Target, ribonuclease HII from Pseudomonadota: MQPNLLFEKKYDEFVVAGIDEAGRGPLAGPVVACCAVLDQNNIAQGINDSKKLTKNQRQEIFNIIKNNVRYGIGIVDNEEIDQINILQATMQAMIIAYDDFVKKYNFSAQIILVDGNRNPFLNNQKFPLIVESKTIIKGDQKSLSIACASIIAKETRDQIMLDYHQKYPQYCFDQHAGYGTKKHLDKIKEFGICSIHRKTFQPIKTIIANQC

Starting minibinder, 65 residues: SKIRAFKKYRKKVLKLTKEQIRDHLERIKISTNTILGLAPGDTPTEEELKLFDDFIKELEEIIKQ

Predicted complex (target, then binder):
């Protein structure tokens, strides 16, 4: 299945934003969300097939779309994730991404398409310029706006994790982006945790508890 | 048209309570292009900015009362 503009075209008189996040599953680092608005008359090639793309192909697409697509970014770090949990942190990141877009472009998008099954924009009284918001399950496969947001969020987060690799090279964040691979878990056993590990996630929570 | 878009958004915002306007005024104040019916990132004209500024003053008067 390839994403298209069918969802966006339903709202011809309104500006439509797609929202997606990256980084719910990792043991380290932030969750990152993106709010993206396409120029429907100037769609970059290759957005359609993000799942079949190599890392290099995805980076090429990102470099094109970061210059063609208007977008906002929301970042919620590991310490906040530990305080409010990953579900609430993801929803907060999406709101921050929306507000970052508003600040950058002086524009509150009127139609919001959110990837997944949780909608942080349901409180209409807090978002008076939103006309409609809705969730789309597997939205990155269905909506070009969400697919674009997905690519931007993931590449933004991957760069953040590369920067953390420079500070904490012992964990190989450049390879696993903080996900709980065997390599990452072996490095945690060898070196302990660092400041960006999510202390409330398993197995880290158990590791910390055994140290008391 | 820009005037029609502005009248629609003004009407929507003025249906809010004073408390809702107070709570959201800062987001409304930076949403110039939504209110004026312009594309994201467009530069408003001086006439469009005056229209928007007068609207913001109207909202500020509402929340004072």
């Amino acid at each position: 299945m390839q994403p298209n503009l069918l969802f966006e075209k339903k709202y011809d008189e309104f500006v439509v934003a797609g929202i997606d996040e990256a980084g719910r599953g990792p043991l380290a680092g932030p969750v990152v969300a993106c709010c993206a608005v396409l120029d429907q008359n100037n769609i970059a090639q290759g957005i359609n097939d993000s799942k079949k793309l190599t890392k290099n192909q995805r980076q090429e697409i990102f470099n094109i779309i970061k210059n063609n697509v208007r977008y906002g970014i929301g970042i919620v770090d590991n310490e906040e994730i530990d305080q409010i949990n990953i579900l609430q942190a993801t929803m907060q990141a999406m709101i921050i991404a929306y507000d970052d877009f508003v600040k950058k472009y002086n524009f509150s998008a009127q139609i919001i398409l959110v990837d997944g099954n949780r909608n942080p924009f349901l409180n209409n009284q807090k978002f008076p310029l939103i006309v409609e918001s809705k969730t789309i399950i597997k939205g990155d496969q269905k909506s070009l706006s969400i697919a674009c947001a997905s690519i931007i969020a993931k590449e933004t987060r991957d760069q953040i994790m590369l920067d953390y690799h420079q500070k904490y090279p012992q964990y190989c964040f450049d390879q696993h982006a903080g996900y709980g691979t065997k390599k990452h878990l072996d490095k945690i056993k060898e070196f302990g945790i660092c400041s960006i590990h999510r202390k409330t996630f398993q197995p880290i929570k158990t590791i910390i508890a055994n140290q008391c | 048209s820009k005037i029609r878009a502005f009248k629609k958004y003004r009407k929507k915002v003025l249906k809010l309570t004073k408390e809702q306007i107070r709570d959201h005024l800062e987001r409304i104040k930076i949403s110039t292009n939504t209110i004026l019916g312009l594309a994201p990132g467009d530069t408003p004209t001086e006439e469009e900015l005056k229209l928007f500024d007068d609207f913001i003053k109207e909202l500020e008067e509402i929340i004072k009362q």

The site spans target helix residues D99, V102, K103, Y105, Q125 and K126, the loop residues N106 to Q110 and F127 to L129, and a patch around V15, R70 and F101. The binder meets it mainly with helix 2 and the following loop, and binder R27 forms a salt bridge with target D99. All structures and outcomes here are computed, and none has been tested by experiment. Each mutant is compared with the running best, initially the starting design.

S31K is predicted to diminish binding sharply. Binder S31, in helix 2, hydrogen-bonds to target S108, whereas the lysine mutant cannot be placed reliably on the target. A short hydroxyl probably suits this close approach in a way that a long, charged chain does not.

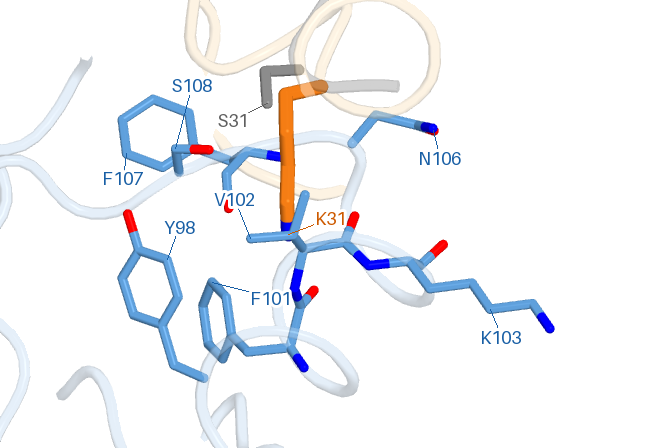
S31K laid onto the earlier pose near target V102, N106, F107 and S108, with the old side chain gray, the new one orange and target residues blue. Dashes in these pictures mark polar contacts in a single prediction; some don't hold up in repeat predictions, and the text doesn't count them.

L38D ranks lower. The binder's loop leucine only grazes target F107, and the aspartate keeps no lasting contact. The binder shifts: its K2 now lies against target E13, and its A5 and K8 against F14, while Y9 loses its hydrogen bond to target Q110 and H24 lets go of Q125. The leucine may matter more for shaping the loop than for touching the target.

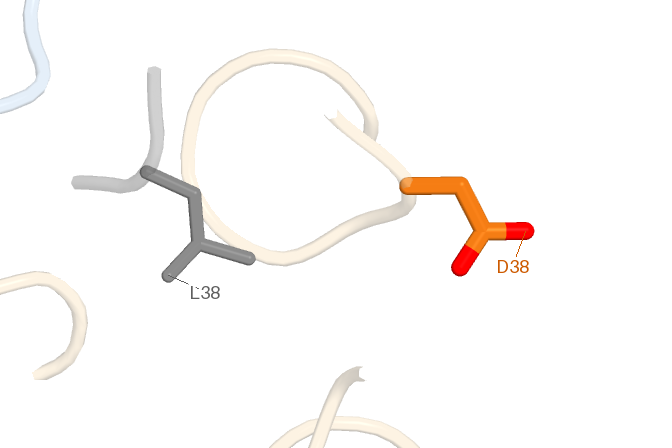
L38D, with the old binder laid onto the new pose and no target residue near enough to draw.

With N33Y, the modelled interaction gets weaker. Binder N33, in helix 2, rests against target N106 and F107 and makes a backbone-to-backbone hydrogen bond with N106. The mutant adopts a different pose, in which Y33 has no stable partner. The ring may be too bulky for a place where the main chains meet.

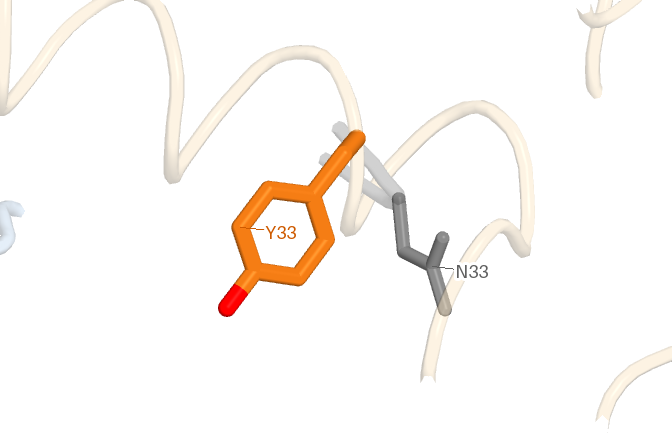
N33Y, with the old binder laid onto the new pose and no target residue near enough to draw.

A39M is predicted to be strongly deleterious. Binder A39, in the loop, just brushes target F107, and with methionine the placement of the binder becomes uncertain. So slight a contact does not explain the loss, though the loop may have little room for a larger side chain.

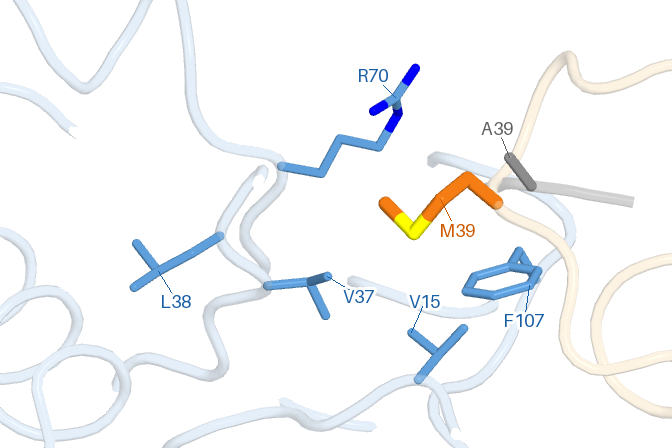
A39M near target V15, R70 and F107.

P40D ranks far lower. The binder's loop proline nestles against target V15, F101 and F107, and its backbone hydrogen-bonds to R70. No dependable pose emerges for the mutant. Aspartate removes a rigid, nonpolar ring and brings charge to a hydrophobic patch, and nearby R70 apparently does not compensate.

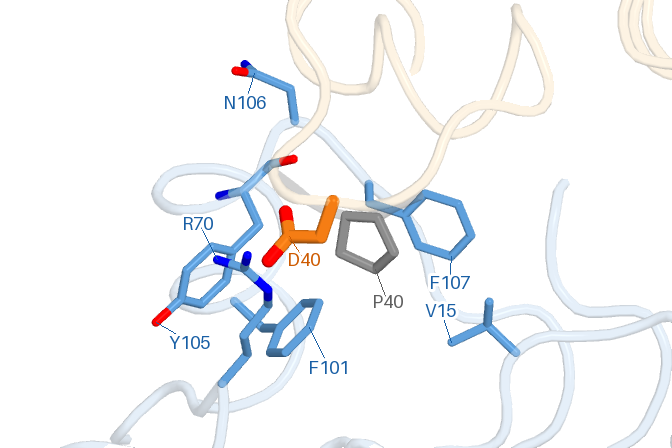
P40D laid onto the earlier pose near target V15, R70, F101 and F107.

K12R is predicted to diminish binding greatly. Binder K12, in helix 1, makes only glancing contact with target V131, yet the arginine mutant has no well-defined place on the target. The swap preserves the positive charge, and the contacts do not account for the result.

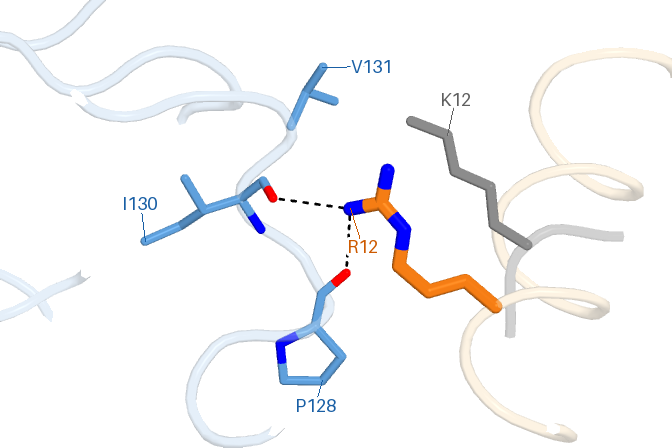
K12R near target P128, I130 and V131.

The modelled interaction gets much weaker with G41S. Binder G41, in the loop, forms a main-chain hydrogen bond with the backbone of target Y105, and serine leaves the pose in doubt. Glycine can adopt backbone angles that other residues disfavor, and this bond may depend on such a turn.

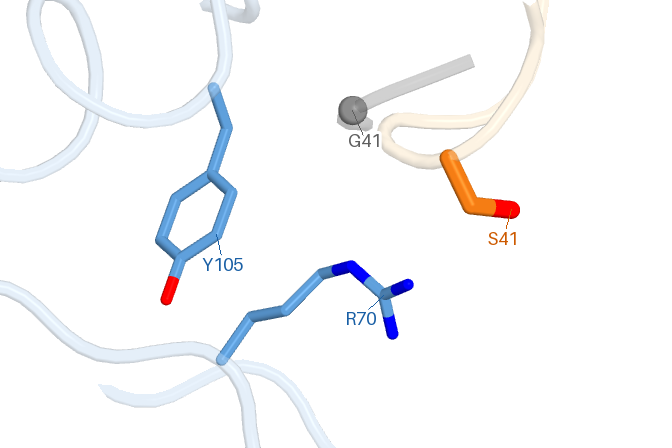
G41S near target R70 and Y105.

P40A is predicted to be highly deleterious. Alanine trims away the ring that lies against target V15, F101 and F107, and the complex is no longer modelled reliably. Since an uncharged replacement also fares badly, aspartate's charge is unlikely to be the whole problem at this position. Proline's packing, its rigidity or both appear to matter.

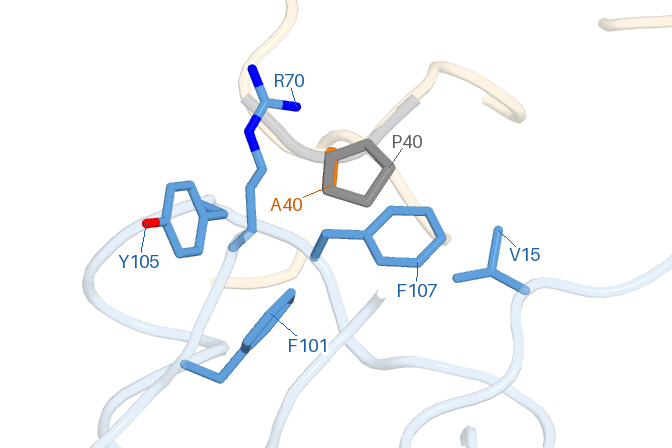
P40A near target V15, R70, F101 and F107.

L16T ranks much lower. Binder L16, in the loop between helices 1 and 2, leans on target P128, while the threonine mutant finds no convincing pose. A shorter, more polar side chain probably covers the proline's nonpolar ring less well.

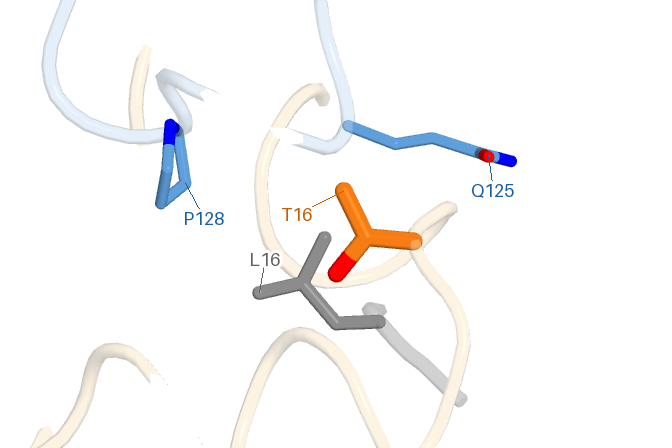
L16T near target Q125 and P128.

For L38F, the modelled interaction is far weaker. The leucine's light touch on target F107 gives way to an unresolved pose, with no evidence of ring stacking. Both a charged and an aromatic replacement do worse here, which suggests that leucine's particular shape supports the binder's loop.

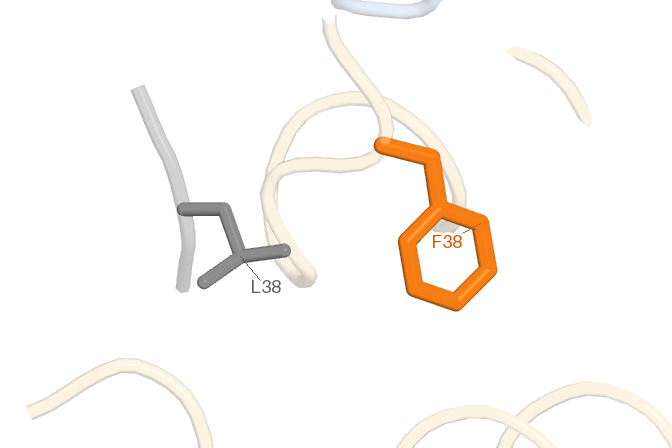
L38F laid onto the earlier pose, with no target residue near enough to draw.

I30Y is predicted to boost binding. In binder helix 2, isoleucine sits against target V102 and K103. Tyrosine keeps the K103 contact but not the one with V102, and its backbone hydrogen-bonds to N106. A ring can lie along the nonpolar stem of a lysine, although the new bond does not itself involve the side chain. This mutant becomes the running best.

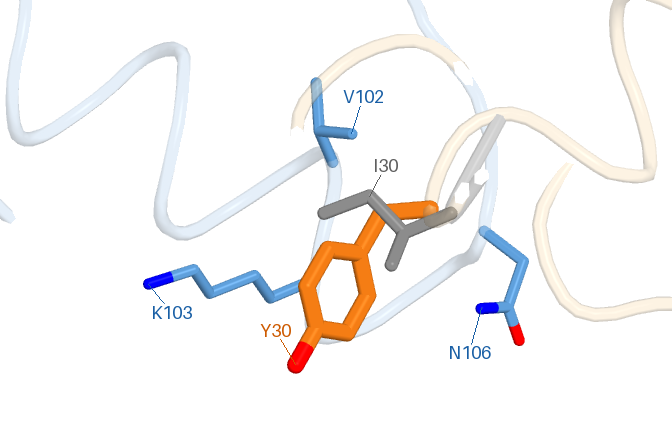
I30Y near target V102, K103 and N106.

H24N, added to I30Y, ranks higher. Binder H24, in helix 2, hydrogen-bonds to the backbones of target Q125 and K126 and presses against both residues and P128. Asparagine retains the Q125 bond and the P128 contact, and binder Y30 now reaches target V102. The smaller amide may let the helix settle more comfortably while still satisfying the target's backbone. The running best is now H24N/I30Y.

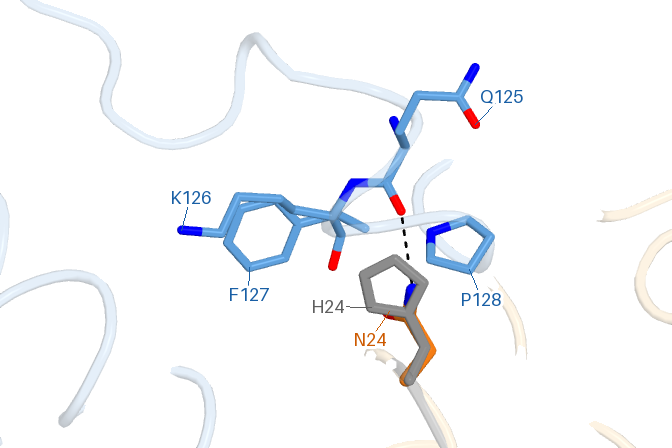
H24N near target Q125, K126, F127 and P128.

The reversion Y30I is predicted to be neutral. Both side chains contact target V102 and K103, and here it is the isoleucine whose backbone hydrogen-bonds to N106. That bond is therefore not specific to tyrosine, and the ring offers no clear advantage once N24 is present. The running best keeps Y30.

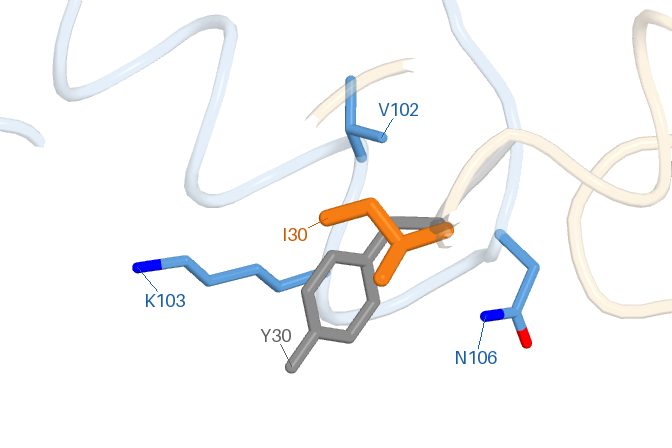
Y30I near target V102, K103 and N106.

With K12I, the modelled interaction gets stronger. In the running best, binder K12 lies against target P128 and hydrogen-bonds to its backbone. Isoleucine only skims P128, and binder Q20 also loses a hydrogen bond to target Q125, so the contacts do not explain the gain. Given the earlier arginine result, a compact, uncharged side chain may suit this edge of the site, though the swaps were made on different backgrounds. K12I joins the running best.

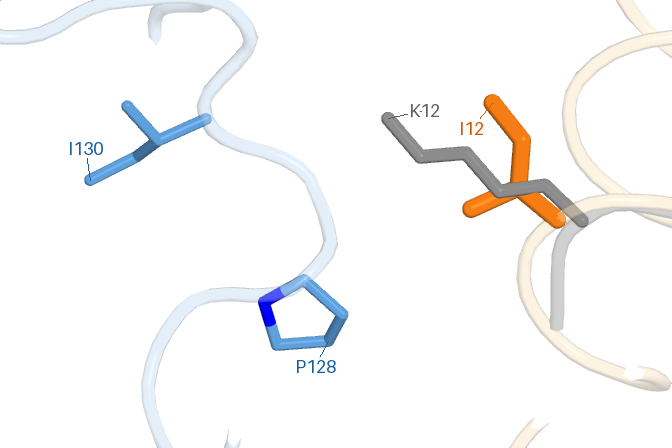
K12I near target P128 and I130.

A39I is predicted to be deleterious. Isoleucine, like alanine, makes only marginal contact with target F107, so the extra bulk adds no useful packing. Together with the methionine result, this suggests that the binder's loop favors a small residue here. A39 is retained.

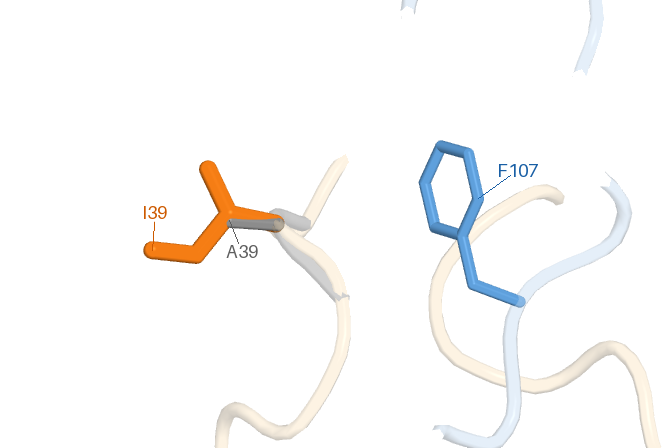
A39I near target F107.

The best design overall is K12I/H24N/I30Y, which ranks far higher than the start and has a confidently predicted interface.

Final sequence: SKIRAFKKYRKIVLKLTKEQIRDNLERIKYSTNTILGLAPGDTPTEEELKLFDDFIKELEEIIKQ

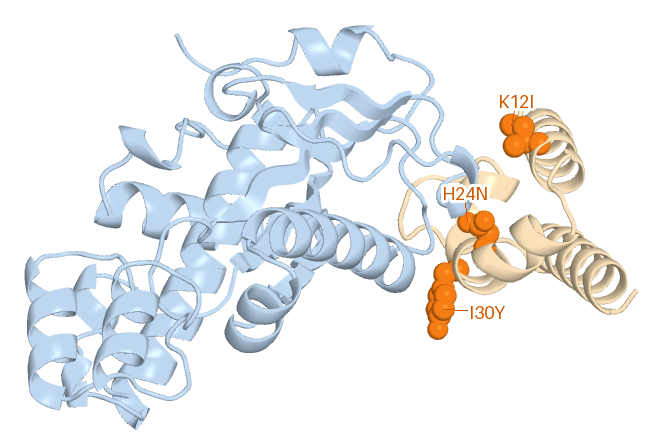
The final complex, with the target pale blue, the binder pale orange and the changed side chains I12, N24 and Y30 as orange spheres.

The predictions favor a binder that follows the target's Y105 to S108 segment closely. Binder T32, N33, T34 and G41 hydrogen-bond to its backbone, with S31 bonding to S108 and P40 covering target V15, F101 and F107. This stretch is best served by a small hydroxyl at binder position 31, asparagine at 33, leucine at 38, alanine at 39, proline at 40 and glycine at 41.

Around target Q125 to L129, the predictions favor leucine at binder position 16, a compact amide at 24 and isoleucine at 12. Either tyrosine or isoleucine at 30 can cover target V102 and K103. Binder R27 keeps its salt bridge to target D99, Y9 bonds to Q110 and I35 rests on L129, although no swap tests these positions. The changes to avoid are added bulk or charge at binder positions 31, 33, 38 and 39, replacing P40 or G41, threonine at 16 and arginine at 12. Light contact is no sign that a position is free to change, since L38 and A39 scarcely meet the target, yet every swap tried there is predicted to diminish binding.